Designing a nanobody against enamine deaminase RidA

The target is enamine deaminase RidA from Chloroflexota: MAIERSNPSALANPPGYSHVVKDGTTIYVAGQLARNNKGETVGEGNFAAQAEQVFKNVQAALESVGSDMHHIMKMNVFMTHREDIPEYRVIKSKFVPDNDLPVSTLILCSGLADPVFRIEVEVIATIA

The starting nanobody, numbered sequentially rather than by an antibody scheme, is: QVQLVESGGGLVQAGGSLRLSCAASGSISNVLATGWYRQAPGKQRELVAAIIKSGRILYADSVKGRFTISRDNAKNTVYLQMNSLKPGDTAVYYCNLFLDLGGNDVDYWGQGTQVTVSS

This is the structural model for those sequences.
């Protein structure tokens, strides 16, 4: 069994963890926040911009290891404001294909690693 | 039950305009979002425009400034005014109604209406 760990250049350097772990055909993507590859916050005060960046980060992570948004098996969504859920759903529909929907959990939590963030998404996927 | 019927599609020359309508019938309550999506052959369905329960309006970047979404709550109808149409806007346009049915969120989709923009 070969476990491969990587940090794609499209993502910011993670302090103390790996963005992507691949174990055979199974891919684990660390929770993605609204940060670009320079580590700068994207979309402060703008949930749609944050959600878009988060999903772009998930997509880049999956594509770096031979997967894509069609091969997500499980999606965990952490959000801080209930009123953002309808907009989350609209933004998600731009990235997660209707014909390959993952199992999903959405939790409203008291906060994420920095109060500026309104959404974090982690996924488990299979190779394409 | 909810049914959505799109109308207003058709063939139009580049630079032209169309107005799509989506009439909803049935038990319509607690609308979380409504809007328009489109799908070109061989592509994923993509957001065009949506109105969120909060009143916020979202547009795809490719249509911003050219398309306007609106709704008439008395008629349970959502509209998409499409101006300055381009060949790249050619697609089947679907309306969507996202409802909260007492803790179970449900999507309703129309059958789709074809928009074809010729050069």
């Amino acid at each position: 069994m070969a476990i491969e760990r990587s940090n794609p250049s499209a993502l910011a350097n993670p302090p103390g963890y790996s963005h992507v772990v691949k174990d055979g055909t199974t891919i684990y993507v660390a929770g993605q926040l609204a940060r670009n590859n320079k580590g700068e916050t994207v979309g402060e005060g703008n949930f749609a911009a944050q959600a878009e960046q988060v999903f772009k980060n998930v997509q880049a992570a999956l594509e770096s290891v031979g997967s894509d948004m069609h091969h997500i098996m499980k999606m965990n969504v952490f959000m801080t404001h209930r009123e953002d859920i309808p907009e989350y759903r609209v933004i998600k529909s731009k990235f997660v294909p209707d014909n390959d929907l993952p199992v999903s959990t959405l939790i409203l939590c008291s906060g994420l690693a920095d109060p500026v963030f309104r959404i974090e998404v982690e996924v488990i996927a299979t190779i394409a | 039950q909810v049914q959505l019927v799109e109308s207003g599609g058709g063939l139009v020359q580049a630079g032209g305009s169309l107005r799509l309508s989506c009439a909803a019938s049935g038990s319509i309550s607690n609308v979380l979002a409504t809007g328009w999506y489109r799908q070109a052959p061989g592509k994923q369905r993509e957001l065009v425009a949506a109105i969120i329960k909060s009143g916020r309006i979202l547009y795809a970047d490719s249509v911003k400034g050219r398309f306007t979404i609106s709704r008439d709550n008395a008629k349970n109808t959502v509209y998409l005014q499409m101006n300055s149409l381009k060949p790249g806007d050619t697609a089947v346009y679907y309306c969507n109604l996202f409802l909260d049915l007492g803790g179970n969120d449900v999507d309703y989709w129309g059958q789709g209406t074809q928009v074809t923009v010729s050069s």

Every structure and every verdict on binding here comes from computation, and none has been measured.

1. Problem: With the L32I swap in CDR1, is the binder predicted to become less sticky toward the target? Solution: No, about equally sticky. Isoleucine only moves the branch point of a greasy side chain. Neither version settles into a reliable pose, so there are no contacts to compare, and the starting design remains the incumbent.

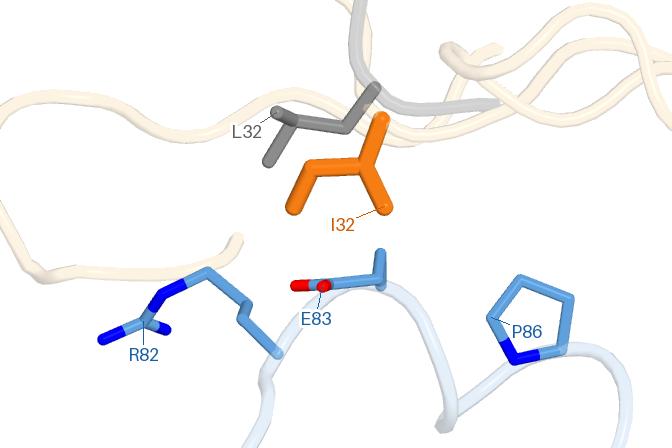
L32I near target Arg82, Glu83 and Pro86, with the old binder laid onto the new pose, the old side chain gray, the new one orange and target residues blue. Dashes in these pictures mark polar contacts in a single prediction; only those that persist from model to model count as bonds in the text.

2. Problem: How does D107S in CDR3 change predicted binding? Solution: It leaves binding much as it is. The swap removes a negative charge, but the binder's Ser107 finds no lasting partner on the target. The incumbent keeps Asp107.

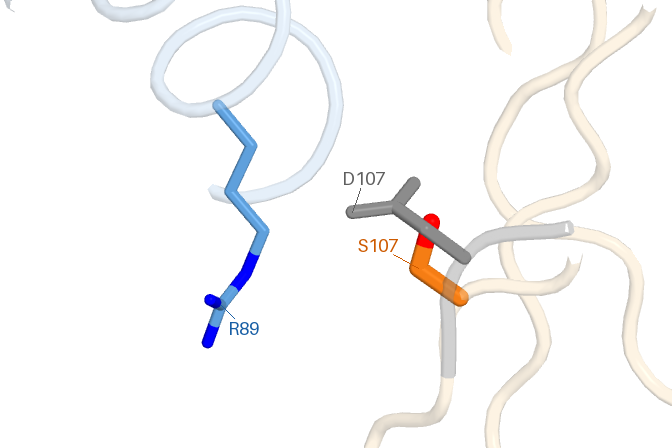
D107S, shown with target Arg89.

3. Problem: Does the mutant combining I52M in CDR2 and F98M in CDR3 lose predicted affinity? Solution: No, it gains affinity. Where the incumbent has no reliable pose, this mutant docks on a target helix. The binder's Met52 lies against Pro86, Glu87 and Val90, and its Met98 against Pro86 and Arg89. Methionine is nonpolar, unbranched and flexible, so it may mold to this surface better than isoleucine or phenylalanine. The swaps arrive together, so neither can claim the credit alone. Both pass into the new incumbent.

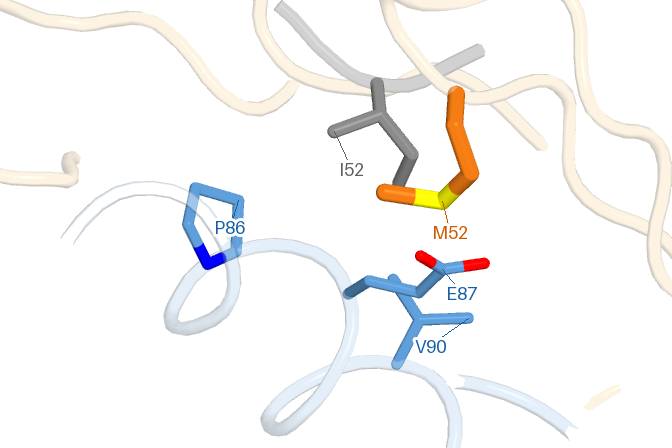
I52M, shown with target Pro86, Glu87 and Val90.

4. Problem: How does the L58W mutant, altered in CDR2, stack up against the incumbent on predicted binding? Solution: Far behind it. The binder's Leu58 rests on the target's Val90 and Ile91, and with tryptophan there the model can no longer place the binder with confidence. The patch is hydrophobic, but a rigid double ring is probably too bulky for it. Leu58 stays.

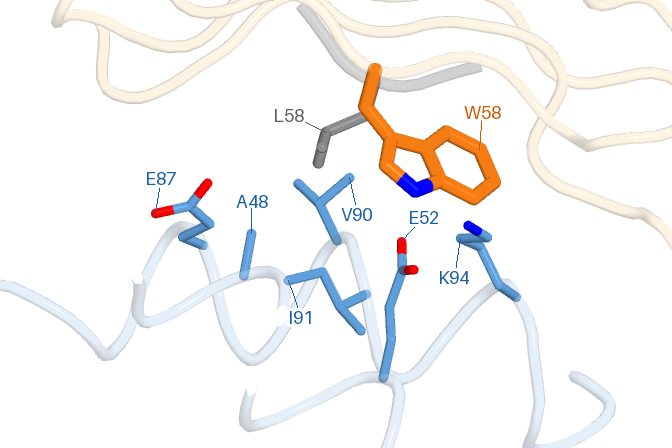
L58W laid onto the earlier design's pose, with target Ala48, Glu52, Glu87, Val90, Ile91 and Lys94.

5. Problem: With L58D and M98A together, does the modelled binder become less sticky? Solution: Yes, much less, and the pose becomes uncertain. Aspartate brings a charge to where the binder's Leu58 covers target Val90 and Ile91. Alanine removes most of the side chain with which Met98 reaches target Pro86 and Arg89. Either could hurt, and this mutant cannot separate them. Both are dropped.

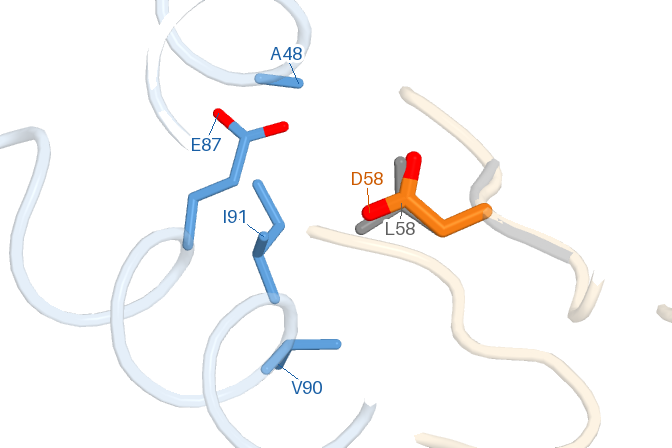
L58D laid onto the earlier design's pose, with target Ala48, Glu87, Val90 and Ile91.

6. Problem: What does D100W in CDR3 do to predicted binding? Solution: It erodes binding severely, leaving no dependable pose. The binder's Asp100 has no persistent contact with the target, so the contacts do not explain the loss. An effect on the loop's shape is possible, but that is a guess. The incumbent stands.

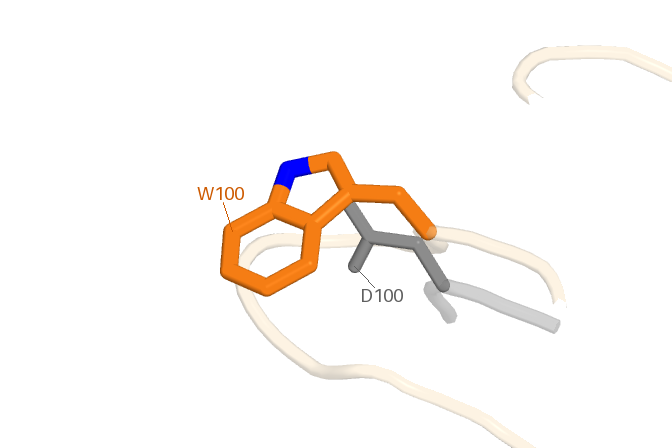
D100W, with no target residue close enough to be drawn.

7. Problem: Is the L32N mutant expected to lose affinity? Solution: No, affinity is roughly preserved. The binder's Asn32 touches target Pro86 just as Leu32 does, and its Asp105 picks up a contact with target Arg89. Apparently a neutral polar side chain of similar size can serve here. With no clear gain, the incumbent keeps leucine.

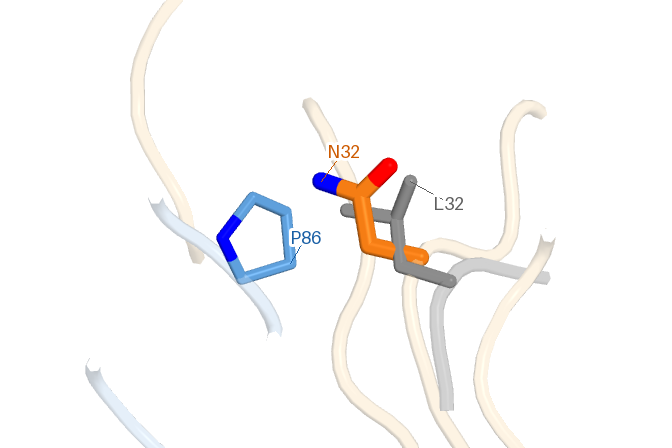
L32N, shown with target Pro86.

8. Problem: Where does the mutant carrying L58F and M98D stand against the incumbent on predicted binding? Solution: Far behind, without a trustworthy pose. Phenylalanine may crowd target Val90 and Ile91, as tryptophan seems to. Aspartate at binder position 98 might seem a partner for target Arg89, but it is short and a poor substitute for methionine against the nonpolar ring of Pro86. The blame cannot be divided, and neither swap is kept.

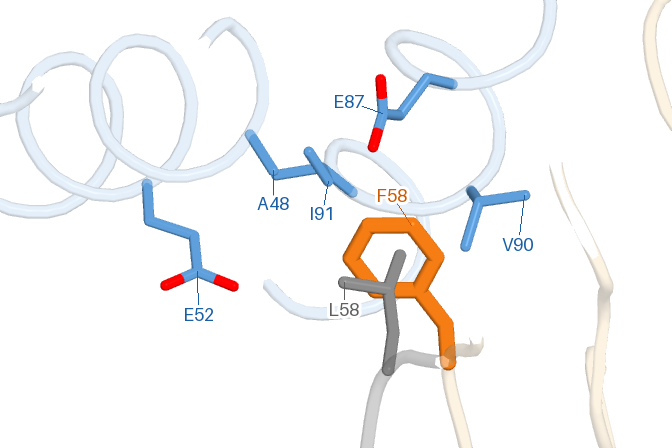
L58F, shown with target Ala48, Glu52, Glu87, Val90 and Ile91.

9. Problem: Does M52H make the binder less sticky in the prediction? Solution: Yes, far less. The binder's Met52 spreads over target Pro86, Glu87 and Val90, whereas the histidine mutant finds no convincing pose. A stiff, polar ring probably cannot follow that surface as a pliable chain does. Met52 stays.

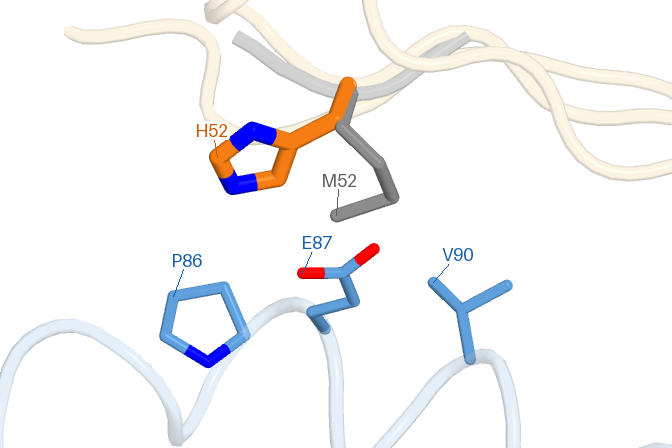
M52H laid onto the earlier design's pose, with target Pro86, Glu87 and Val90.

10. Problem: Briefly, how does L58I change computed binding? Solution: It boosts binding. The binder's Ile58 keeps leucine's hold on target Val90 and Ile91 and also reaches Glu87. In the framework, Asp61 gains a salt bridge to target Lys94, while Gln44 gives up a contact with target His70 and a hydrogen bond to Asn99. Leucine and isoleucine are the same size, so the likely advantage is shape: branching nearer the backbone may seat the side chain better on the helix. This mutant becomes the incumbent.

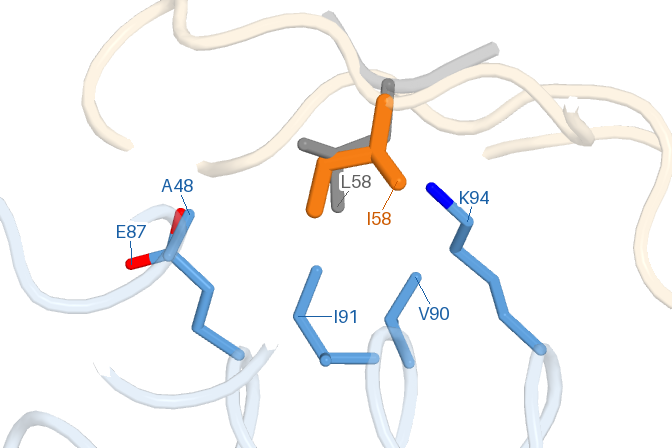
L58I, shown with target Ala48, Glu87, Val90, Ile91 and Lys94.

11. Problem: Does R56Y in CDR2 cost the binder predicted affinity? Solution: No, it gains affinity. The binder's Arg56 has a salt bridge to target Glu87, a hydrogen bond to Asn46 and a contact with Ala48. Tyr56 trades those polar links for a ring lying against target Ala48, Ala49 and Ile91 and a hydrogen bond to Glu52. Covering this nonpolar patch is plausibly worth more than a salt bridge that competes with water. The rest of the interface shifts too. The binder's Met52 leaves target Pro86 for Ala48 and Ile91, and its Tyr37 gains a hydrogen bond to target Ser93. Its Leu47 loses touch with target Val90, and its Ile58 with Glu87. Tyr56 joins the incumbent.

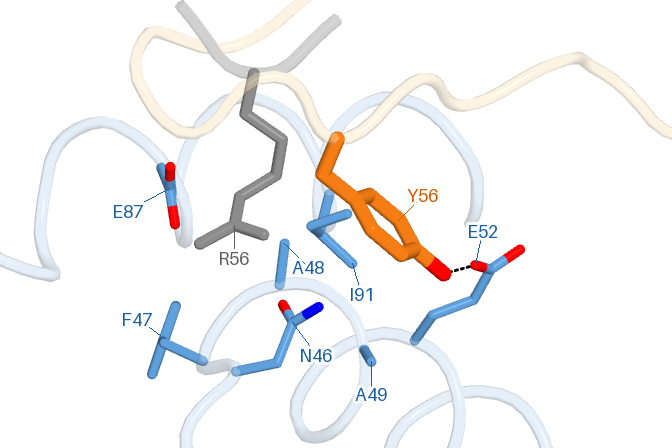
R56Y, shown with target Asn46, Phe47, Ala48, Ala49, Glu52, Glu87 and Ile91.

12. Problem: How does the L32D mutant compare with the incumbent on predicted binding? Solution: It falls far behind. The binder's Leu32 sits against target Pro86, and aspartate there leaves the pose in doubt. Since the similarly shaped asparagine is tolerated in an earlier incumbent, charge is the likely trouble: proline offers nothing to repay a carboxylate for the water it sheds. Leu32 stays.

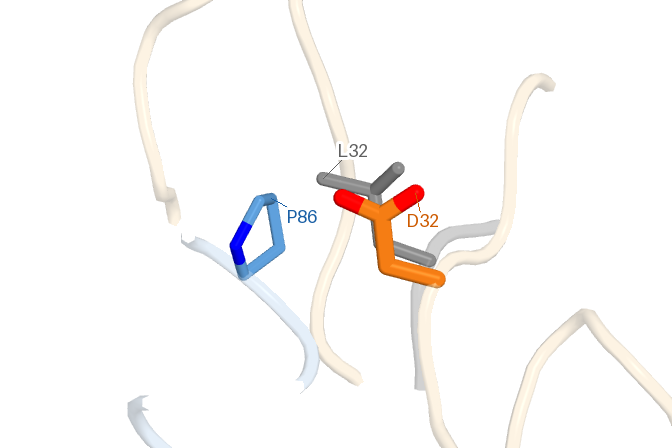
L32D, shown with target Pro86.

13. Problem: With M52W, is the binder expected to become less sticky? Solution: Yes, much less. The binder's Met52 now nestles among target Ala48, Glu87, Val90 and Ile91, and the tryptophan mutant has no reliable pose. Taken with histidine, this suggests that the site rejects rigid rings, even a largely hydrophobic one. The incumbent is unchanged.

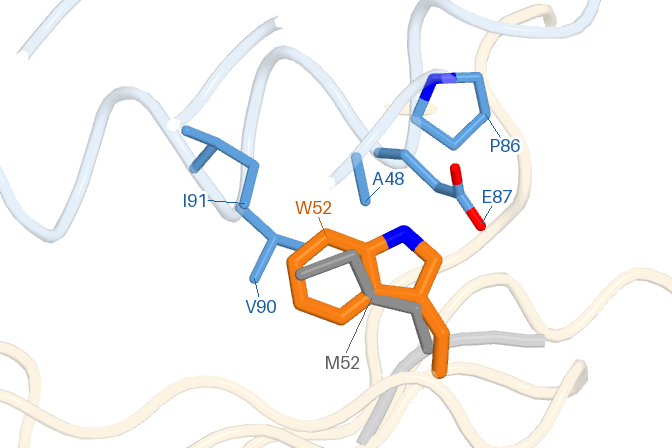
M52W laid onto the earlier design's pose, with target Ala48, Pro86, Glu87, Val90 and Ile91.

14. Problem: What do D100W and D105I, both in CDR3, together do to predicted binding? Solution: They leave it about as it is. The binder's Ile105 replaces the salt bridge between Asp105 and target Arg89 with packing against Pro86 and Arg89, and its Met98 gains a contact with target Val90. Trp100, like Asp100, makes no lasting contact. Why D100W is tolerated here but not in mutant 6 is unclear, since both its companion swap and the incumbent differ. Neither swap is kept.

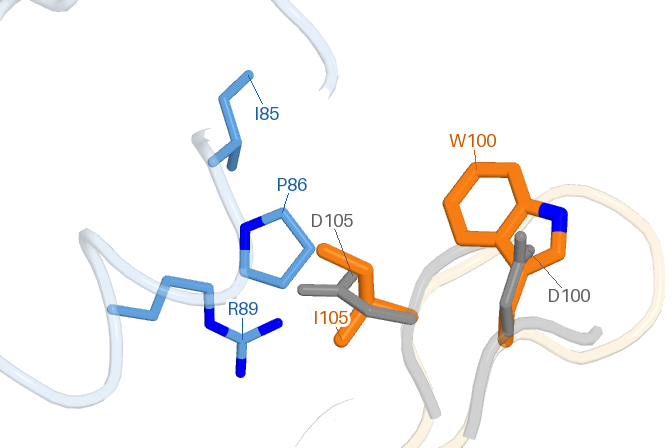
D105I and D100W, shown with target Ile85, Pro86 and Arg89.

15. Problem: Does the M98A mutant lose predicted affinity? Solution: Yes, a great deal. The binder's Met98 reaches target Pro86, while Ala98 holds on to nothing consistently. Farther off, the binder's Gln44 loses a hydrogen bond to the backbone of target Asp98, and its Met52 loses contact with target Ala48. The long side chain thus appears to steady the whole pose, and its removal may account for part of the loss in mutant 5. Met98 stays.

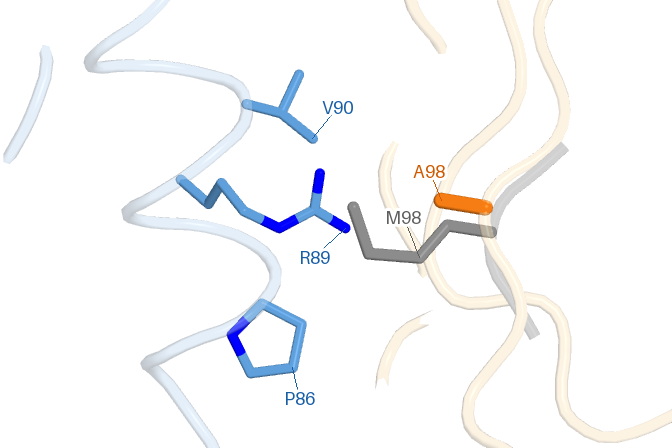
M98A, shown with target Pro86, Arg89 and Val90.

The best design overall is mutant 11, which carries I52M, R56Y, L58I and F98M. It has a confidently modelled interface and is predicted to bind far better than the starting nanobody: QVQLVESGGGLVQAGGSLRLSCAASGSISNVLATGWYRQAPGKQRELVAAIMKSGYIIYADSVKGRFTISRDNAKNTVYLQMNSLKPGDTAVYYCNLMLDLGGNDVDYWGQGTQVTVSS

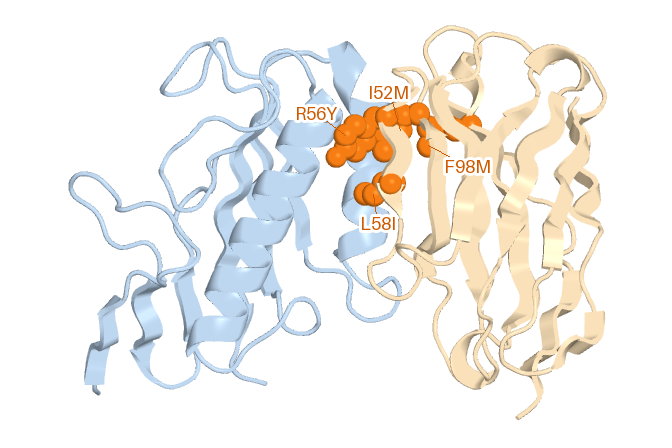
The whole final complex, with the target pale blue, the binder pale orange and the side chains that differ from the start as orange spheres.

What, then, does this target want? The predictions favor a binder that covers the largely nonpolar helical surface formed by target Pro86, Val90, Ile91, Ala48 and Ala49. On the binder, that means flexible methionines at 52 and 98, a compact isoleucine at 58, and a tyrosine at 56 that both packs and hydrogen-bonds to target Glu52. Binder position 32 accepts leucine or neutral asparagine beside target Pro86.

Polar contacts surround this core in the model, pairing binder Ser54 with target Glu87, Tyr37 with Ser93, Tyr59 and Asp61 with Lys94, and Gln44 with the loop from Pro97 to Asn99. Of these binder residues none is tested by a swap, while the salt bridge from binder Asp105 to target Arg89 appears replaceable by packing.

The predictions disfavor rings at binder position 52, tryptophan at 58, a negative charge at 32 and shortening 98 to alanine. Aspartate or phenylalanine at 58 and aspartate at 98 are suspect too, though seen only in paired swaps, and tryptophan at 100 brings risk with no evident gain.